Nanobody recognition of a response regulator receiver domain

A glutamine, able both to donate and to accept hydrogen bonds, projects from a helix beside a patch of small, mostly nonpolar side chains. It marks the site studied here on a response regulator receiver domain-containing protein from Desulfobulbales. The binder is a 125-residue nanobody. All structures are computed, and each reported change in binding expresses how a structure prediction model rates the variant's interface, with nothing measured.

Target sequence: MSQKRILVVDDAPINLELLVGLLEEKYEVAAASTGDAALQIAQSTNPPDLILLDIVMPGKDGREVCRMLKADIATAHIPIVFFSGKASDEECDHCMELGGIAYLKKPVDAVSLFSICEIILPNKVDGVEQNIPVSSCKTKNSENLSVD

Starting nanobody: QVQLVESGGGLVQAGGSLRLACIASGRTSSIAATAWFRQAPGKEREFVAAINSYGGNTYYGESVKGRFTISRDNAKNTVYLQMNRLKPEDTAVYFCAAIKILPDDVDDPEYYSFWGQGTQVTVSS

Predicted starting complex, target first:
Amino acid sequence: MSQKRILVVDDAPINLELLVGLLEEKYEVAAASTGDAALQIAQSTNPPDLILLDIVMPGKDGREVCRMLKADIATAHIPIVFFSGKASDEECDHCMELGGIAYLKKPVDAVSLFSICEIILPNKVDGVEQNIPVSSCKTKNSENLSVD
Amino acid sequence: QVQLVESGGGLVQAGGSLRLACIASGRTSSIAATAWFRQAPGKEREFVAAINSYGGNTYYGESVKGRFTISRDNAKNTVYLQMNRLKPEDTAVYFCAAIKILPDDVDDPEYYSFWGQGTQVTVSS
């Protein structure tokens, strides 16, 4: 039974090492420090099942990576979760319009990270719940709390 | 962490072939790319070839394109460098190196965190 594969993209090595260390307990993890490296991995013969994508990166940023992946029929199905150090409702809305399925504020805690991954990458049939929106703007206390 | 051990170096006549192996041990699942660099006496370290762990894309330095082939055997945690049509200018110590995070430029030695001890290749004229 093959393990689910997660691609983590962030230009800061310390963030990548943290996320890789957390996720390796349950998933196969790939890591990229640039948008071009992320595209290379996503468009490869061994693509990820989920992409965790930092928004702000030098050169090709996370929004451009998302747009390119969603425009390519070979990769458009891969769910994308955005990470942001500066979280806002406008940034969250824009990420969802680009095709992201969730939006998390950095630093990301382990509970939130694994909760999102388990919803997106269920054990049994990952294609059944594919692309079900999981909108979460965890940086907005009043709005996140008022949703429920 | 990750340990790398090179083998397969030696003395060979010009026009001949050698196959280098880089055997990885430790936390090898974290390797994003493996590369070969070489350094001749009195020269700067030169990028030779690299292979990434994600679909096996390969990269070659200009001086070795068409003559050298990099490949990987995942079952053995081994990366190979097949060197054909060797020239005296290929004489160098060949180092295996690995990175955990895939960058844009795999030919920059500063991105590589793990290094082997090197294996000598000598090509006689």

Residues are numbered sequentially along each chain, without an antibody numbering scheme. At the start, the nanobody's CDR3 lies along a target strand and the following loop, CDR2 meets the helix bearing the target's Gln40, and Arg27 of CDR1 forms a salt bridge with the target's Glu24. Each variant is built on the current lead, initially this design, and compared with it.

1. L102Y, in CDR3, underperforms by a wide margin in silico. The binder's Leu102 hydrogen-bonds through its backbone to the target's Ala31 and Ser33, while its side chain rests against Ala37, Gln40 and Ile41. With tyrosine the complex cannot be placed reliably, perhaps because the long, rigid ring does not fit this space.

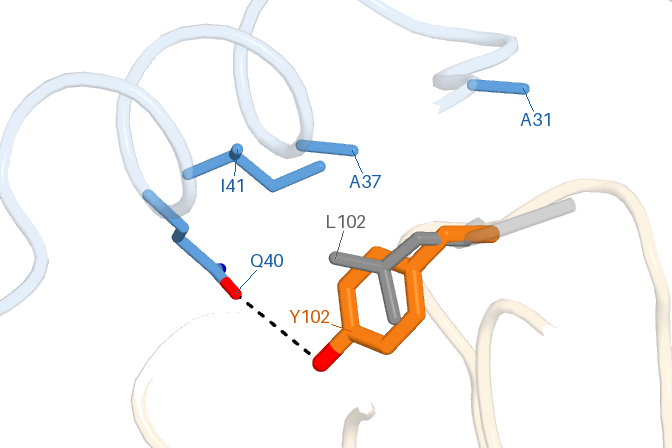
L102Y near the target's Ala31, Ala37, Gln40 and Ile41, with the old side chain gray, the new one orange and target residues blue. These views use one predicted model apiece and draw its polar contacts as dashes; the text counts only contacts that most of the models share.

2. Y59A, in CDR2, leaves predicted affinity about unchanged. The binder's Tyr59 only grazes the target's Gln40, and alanine makes no lasting contact. The ring seems to contribute little, and the starting design remains the current lead.

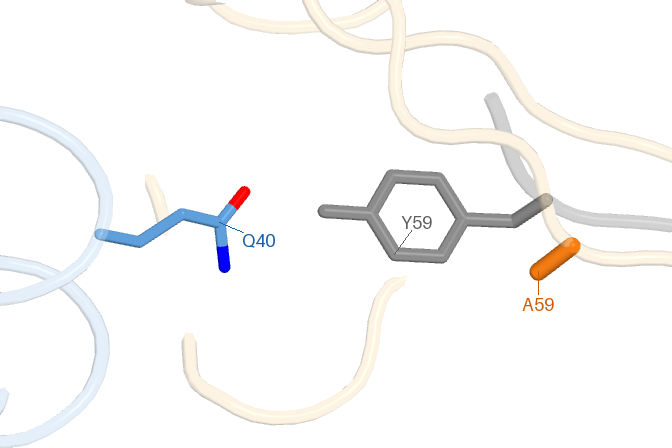
Y59A beside the target's Gln40.

3. With L102V the modelled interface deteriorates sharply. No dependable pose emerges to show what replaces leucine's contacts. Valine is also hydrophobic, but it is shorter and branches next to the backbone, so it may fall short of the target's Ala37 and Ile41 or strain the neighbouring backbone hydrogen bonds.

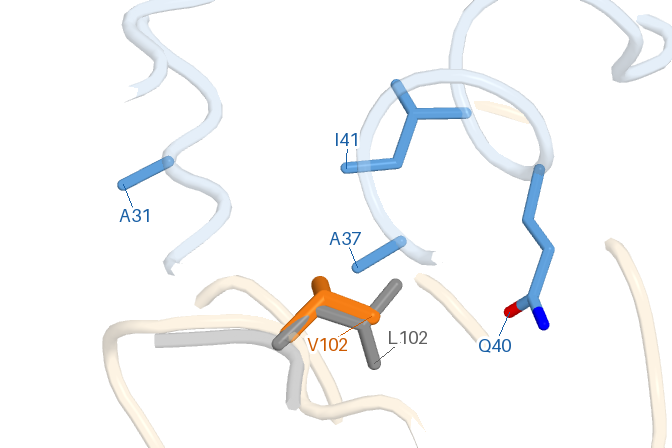
L102V with the target's Ala31, Ala37, Gln40 and Ile41.

4. The predicted effect of L102Q is strongly negative. Glutamine is close to leucine in size but would bring a polar amide against the target's Ala37 and Ile41, and the pose again becomes uncertain. Together, the substitutions suggest that this position needs both leucine's shape and its nonpolar surface.

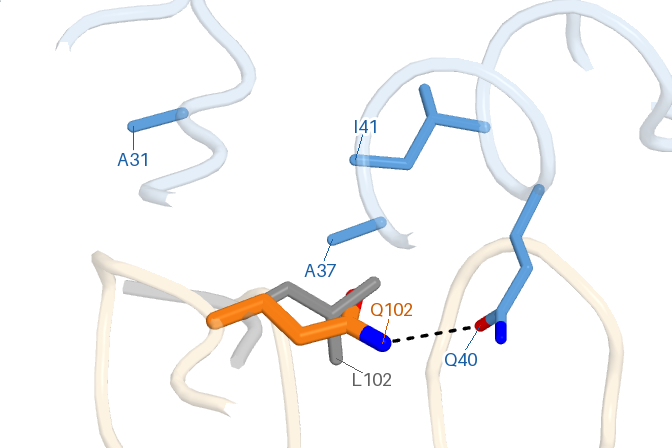
L102Q with the target's Ala31, Ala37, Gln40 and Ile41.

5. N57Q, in CDR2, comes out level in the prediction. The binder's asparagine merely brushes the target's Gln40, and so does the longer glutamine. Extending the amide gains no hydrogen bond, and the mutation is not kept.

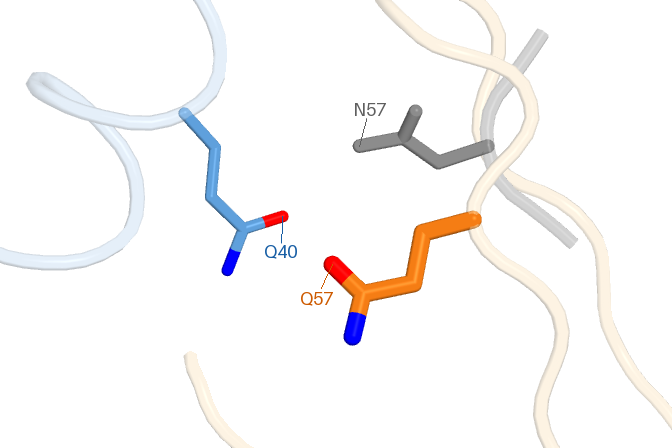
N57Q beside the target's Gln40.

6. K100R, in CDR3, greatly increases predicted affinity. The binder's Lys100 has only a glancing contact with the target's Ala31, whereas arginine forms a salt bridge with Glu24 and a hydrogen bond to the backbone of Val29. The charge is the same, so the gain probably comes from the reach and breadth of the guanidinium group, which can serve a helix carboxylate and a strand backbone at once. This variant becomes the current lead.

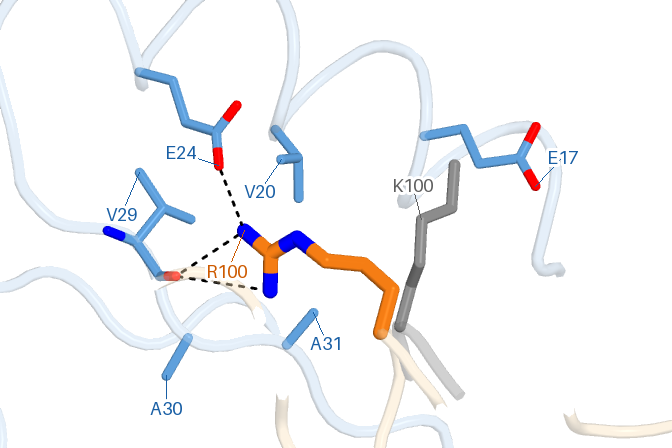
K100R among the target's Glu17, Val20, Glu24, Val29, Ala30 and Ala31.

7. N52T, in CDR2, comes out behind in the prediction. The binder's Asn52 hydrogen-bonds to the target's Gln40, but threonine hardly reaches it. Two amides make versatile partners, and a hydroxyl held closer to the backbone is apparently a poorer substitute. Asparagine stays.

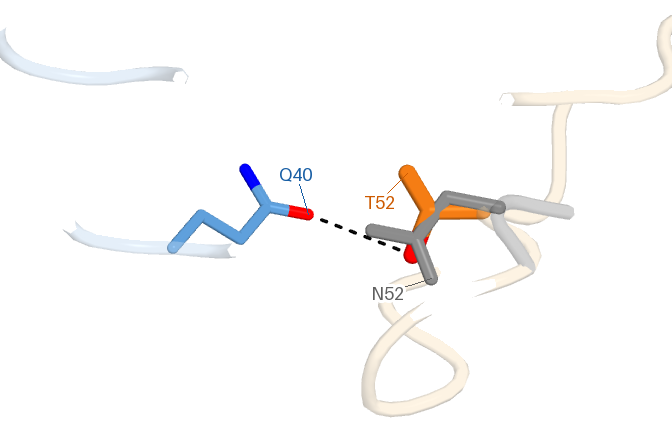
N52T beside the target's Gln40.

8. Predicted affinity decreases with S29A, in CDR1. The binder's Ser29 makes fleeting contact with the target's Glu28, and alanine has no persistent partner. So faint a contact does not readily explain the loss, though the hydroxyl might help shape the loop.

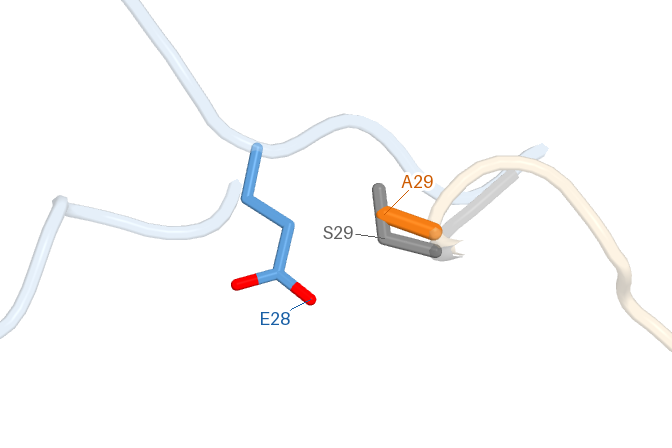
S29A beside the target's Glu28.

9. Y54W, in CDR2, has a large negative predicted effect. The binder's Tyr54 lies against the target's Ile41, and with tryptophan the model settles on no reliable arrangement. The broader indole, which also lacks the hydroxyl, may suit this spot less well than a single ring.

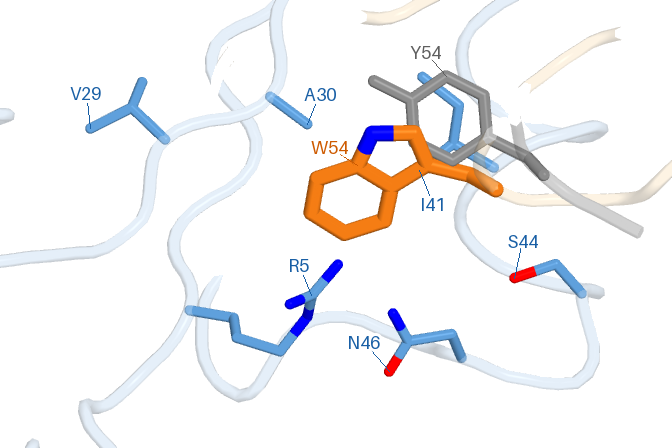
Y54W near the target's Arg5, Val29, Ala30, Ile41, Ser44 and Asn46.

10. I101T, in CDR3, performs about as well as the current lead in silico. Threonine covers the same target residues as isoleucine, namely Leu16, Ala31, Ala32 and Ser33, and elsewhere the binder's Arg27 gains packing against the target's Glu24. Both side chains branch at the beta carbon, so compact shape may matter more here than hydrophobicity. Isoleucine is retained.

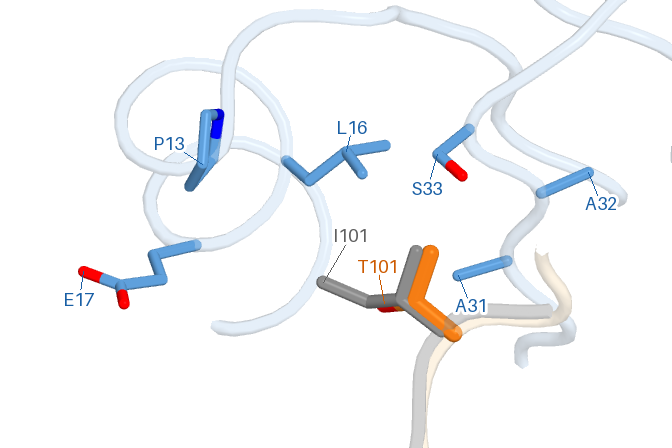
I101T among the target's Pro13, Leu16, Glu17, Ala31, Ala32 and Ser33.

11. The modelled interface improves with I99M, in CDR3. Neither isoleucine nor methionine is in sustained contact with the target, so the contacts offer no explanation. A flexible, unbranched side chain might let the loop settle more favorably. Met99 joins Arg100 in the current lead.

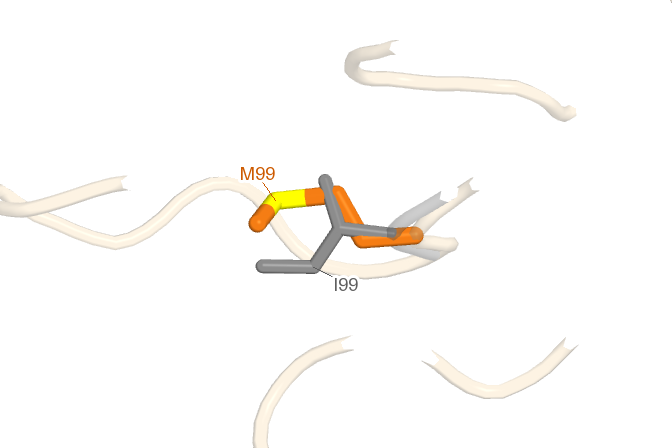
I99M, with no target residue close enough to be drawn.

12. D104F, in CDR3, falls far behind in the prediction. The binder's Asp104 hydrogen-bonds to the target's Thr34 and nestles against it, despite the like charge of the target's Asp36 nearby. Phenylalanine removes that charge but has no hydrogen-bonding group and is much bulkier, which may be why no trustworthy pose results.

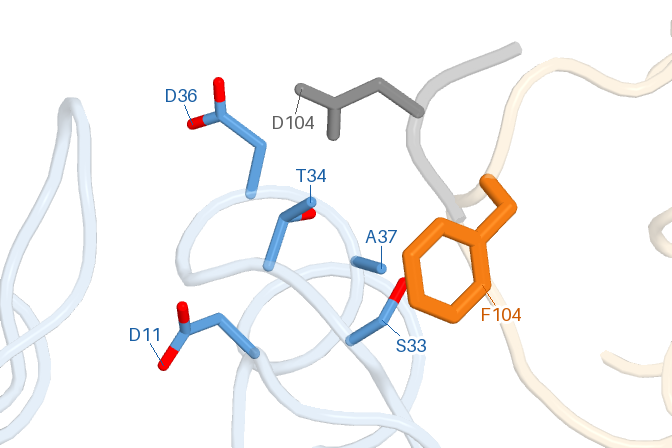
D104F laid onto the earlier design's pose, near the target's Asp11, Ser33, Thr34, Asp36 and Ala37.

13. D104S underperforms in silico. Serine keeps a hydrogen bond to the target's Thr34 and removes the like-charge pairing with Asp36, but it loses the packing against Thr34. Aspartate's fuller fit appears to outweigh any repulsion, so it stays.

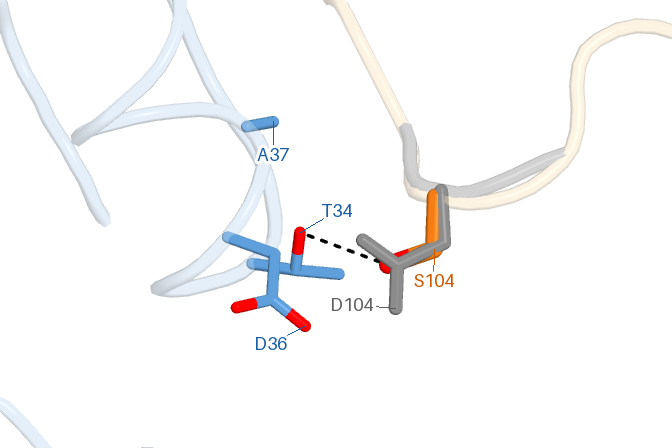
D104S near the target's Thr34, Asp36 and Ala37.

14. The predicted effect of V106L, in CDR3, is positive. Neither valine nor leucine holds a contact with the target, but the binder's Tyr54 now rests on the target's Ala30 as well as Ile41. The benefit is presumably indirect, perhaps a small adjustment in how the loops sit. Leu106 is carried into the current lead.

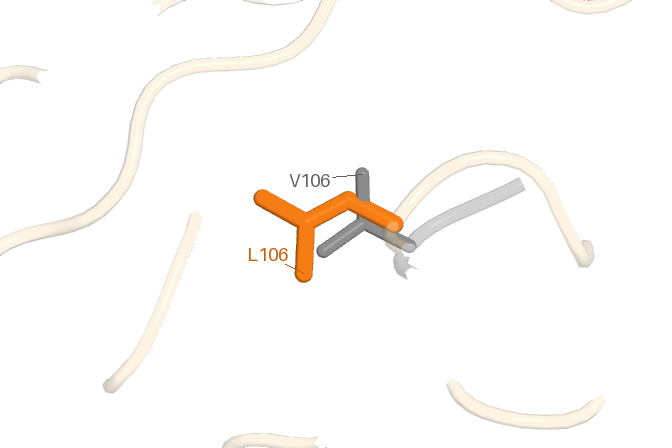
V106L, with no target residue near enough to be drawn.

15. Y54W, now in the background containing Met99 and Leu106, lowers predicted affinity steeply. This time a pose is available, and tryptophan touches the target's Ala30 and Ile41 just as tyrosine does. However, the binder's Arg100 loses its hydrogen bond to the backbone of the target's Val29. The larger ring may therefore keep its local contacts at the expense of the fit nearby.

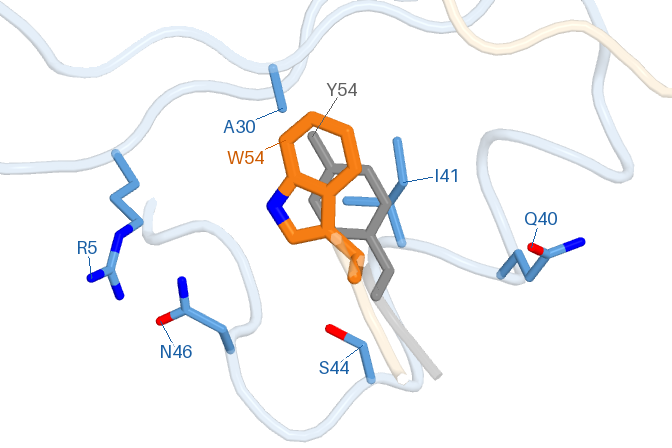
Y54W near the target's Arg5, Ala30, Gln40, Ile41, Ser44 and Asn46.

16. With I101W the modelled interface deteriorates. Tryptophan keeps the target's Leu16 and Ala31 but trades Ala32 and Ser33 for Pro13 and Glu17. The binder's Arg100 leaves the target's Glu24 and Val29 to pack against Glu17 and form a salt bridge there, while the binder's Tyr59 gains a hydrogen bond to the target's Gln40. The extra bulk seems to rearrange the interface, and the new contacts do not appear to repay those lost.

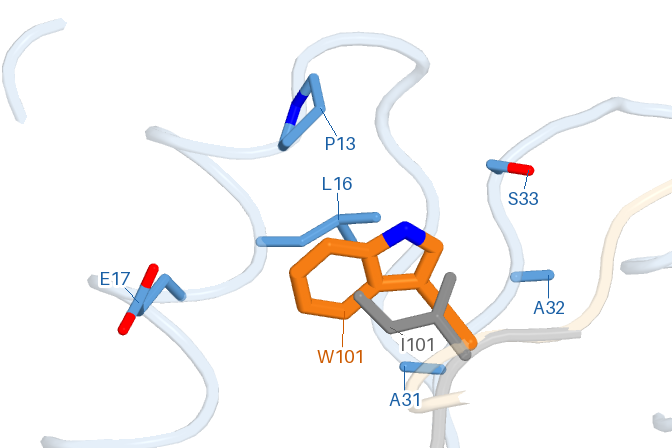
I101W among the target's Pro13, Leu16, Glu17, Ala31, Ala32 and Ser33.

17. Y54K comes out far behind in the prediction. A flexible, charged chain replaces the ring that covers the target's Ala30 and Ile41, and the binding mode becomes uncertain. Since both lysine and tryptophan fare poorly, the position seems to need a flat surface of about tyrosine's size.

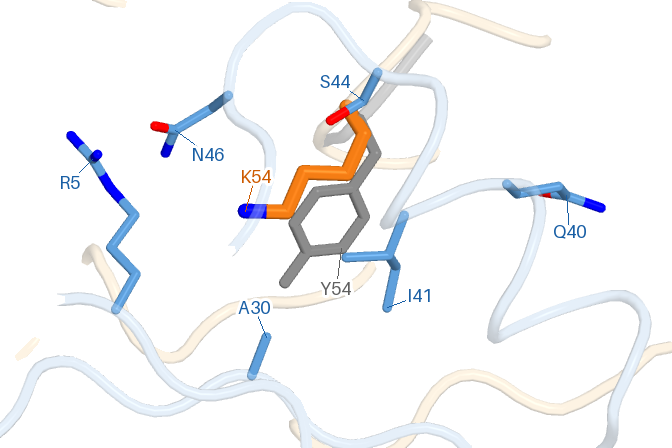
Y54K near the target's Arg5, Ala30, Gln40, Ile41, Ser44 and Asn46.

The best design overall is I99M/K100R/V106L, which far outperforms the starting nanobody in silico and has a confidently predicted interface.

Final nanobody: QVQLVESGGGLVQAGGSLRLACIASGRTSSIAATAWFRQAPGKEREFVAAINSYGGNTYYGESVKGRFTISRDNAKNTVYLQMNRLKPEDTAVYFCAAMRILPDDLDDPEYYSFWGQGTQVTVSS

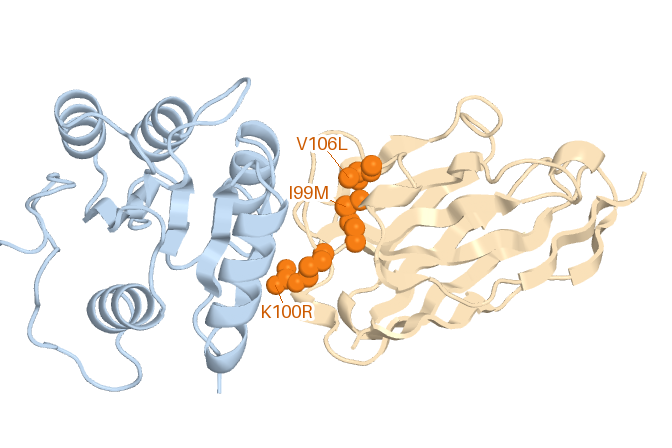
The final complex, with the target pale blue, the binder pale orange and the side chains that differ from the start as orange spheres.

The predictions favor a binder whose CDR3 pairs backbone to backbone with the target's Ala31 and Ser33, with leucine at binder position 102 seated against the target's Ala37 and Ile41. At position 100 they favor arginine, which in the final model lies against the target's Val20 and links Glu24 to the Val29 backbone. Position 101 suits a compact, branched side chain, isoleucine or threonine, and position 104 suits aspartate against the target's Thr34, even with Asp36 close by.

In CDR2, the preferred residues are Asn52, bonded to the target's Gln40, and Tyr54, covering the target's Ala30 and Ile41. Binder positions 57 and 59 tolerate the changes tried, while Ser29, Met99 and Leu106 are favored for reasons that direct contacts leave unclear. The predictions argue against larger aromatic side chains at binder positions 54, 101, 102 and 104, against shortened or polar replacements for Leu102, against lysine at 54, and against giving up the fit of Asn52 or Asp104 for a small hydroxyl side chain.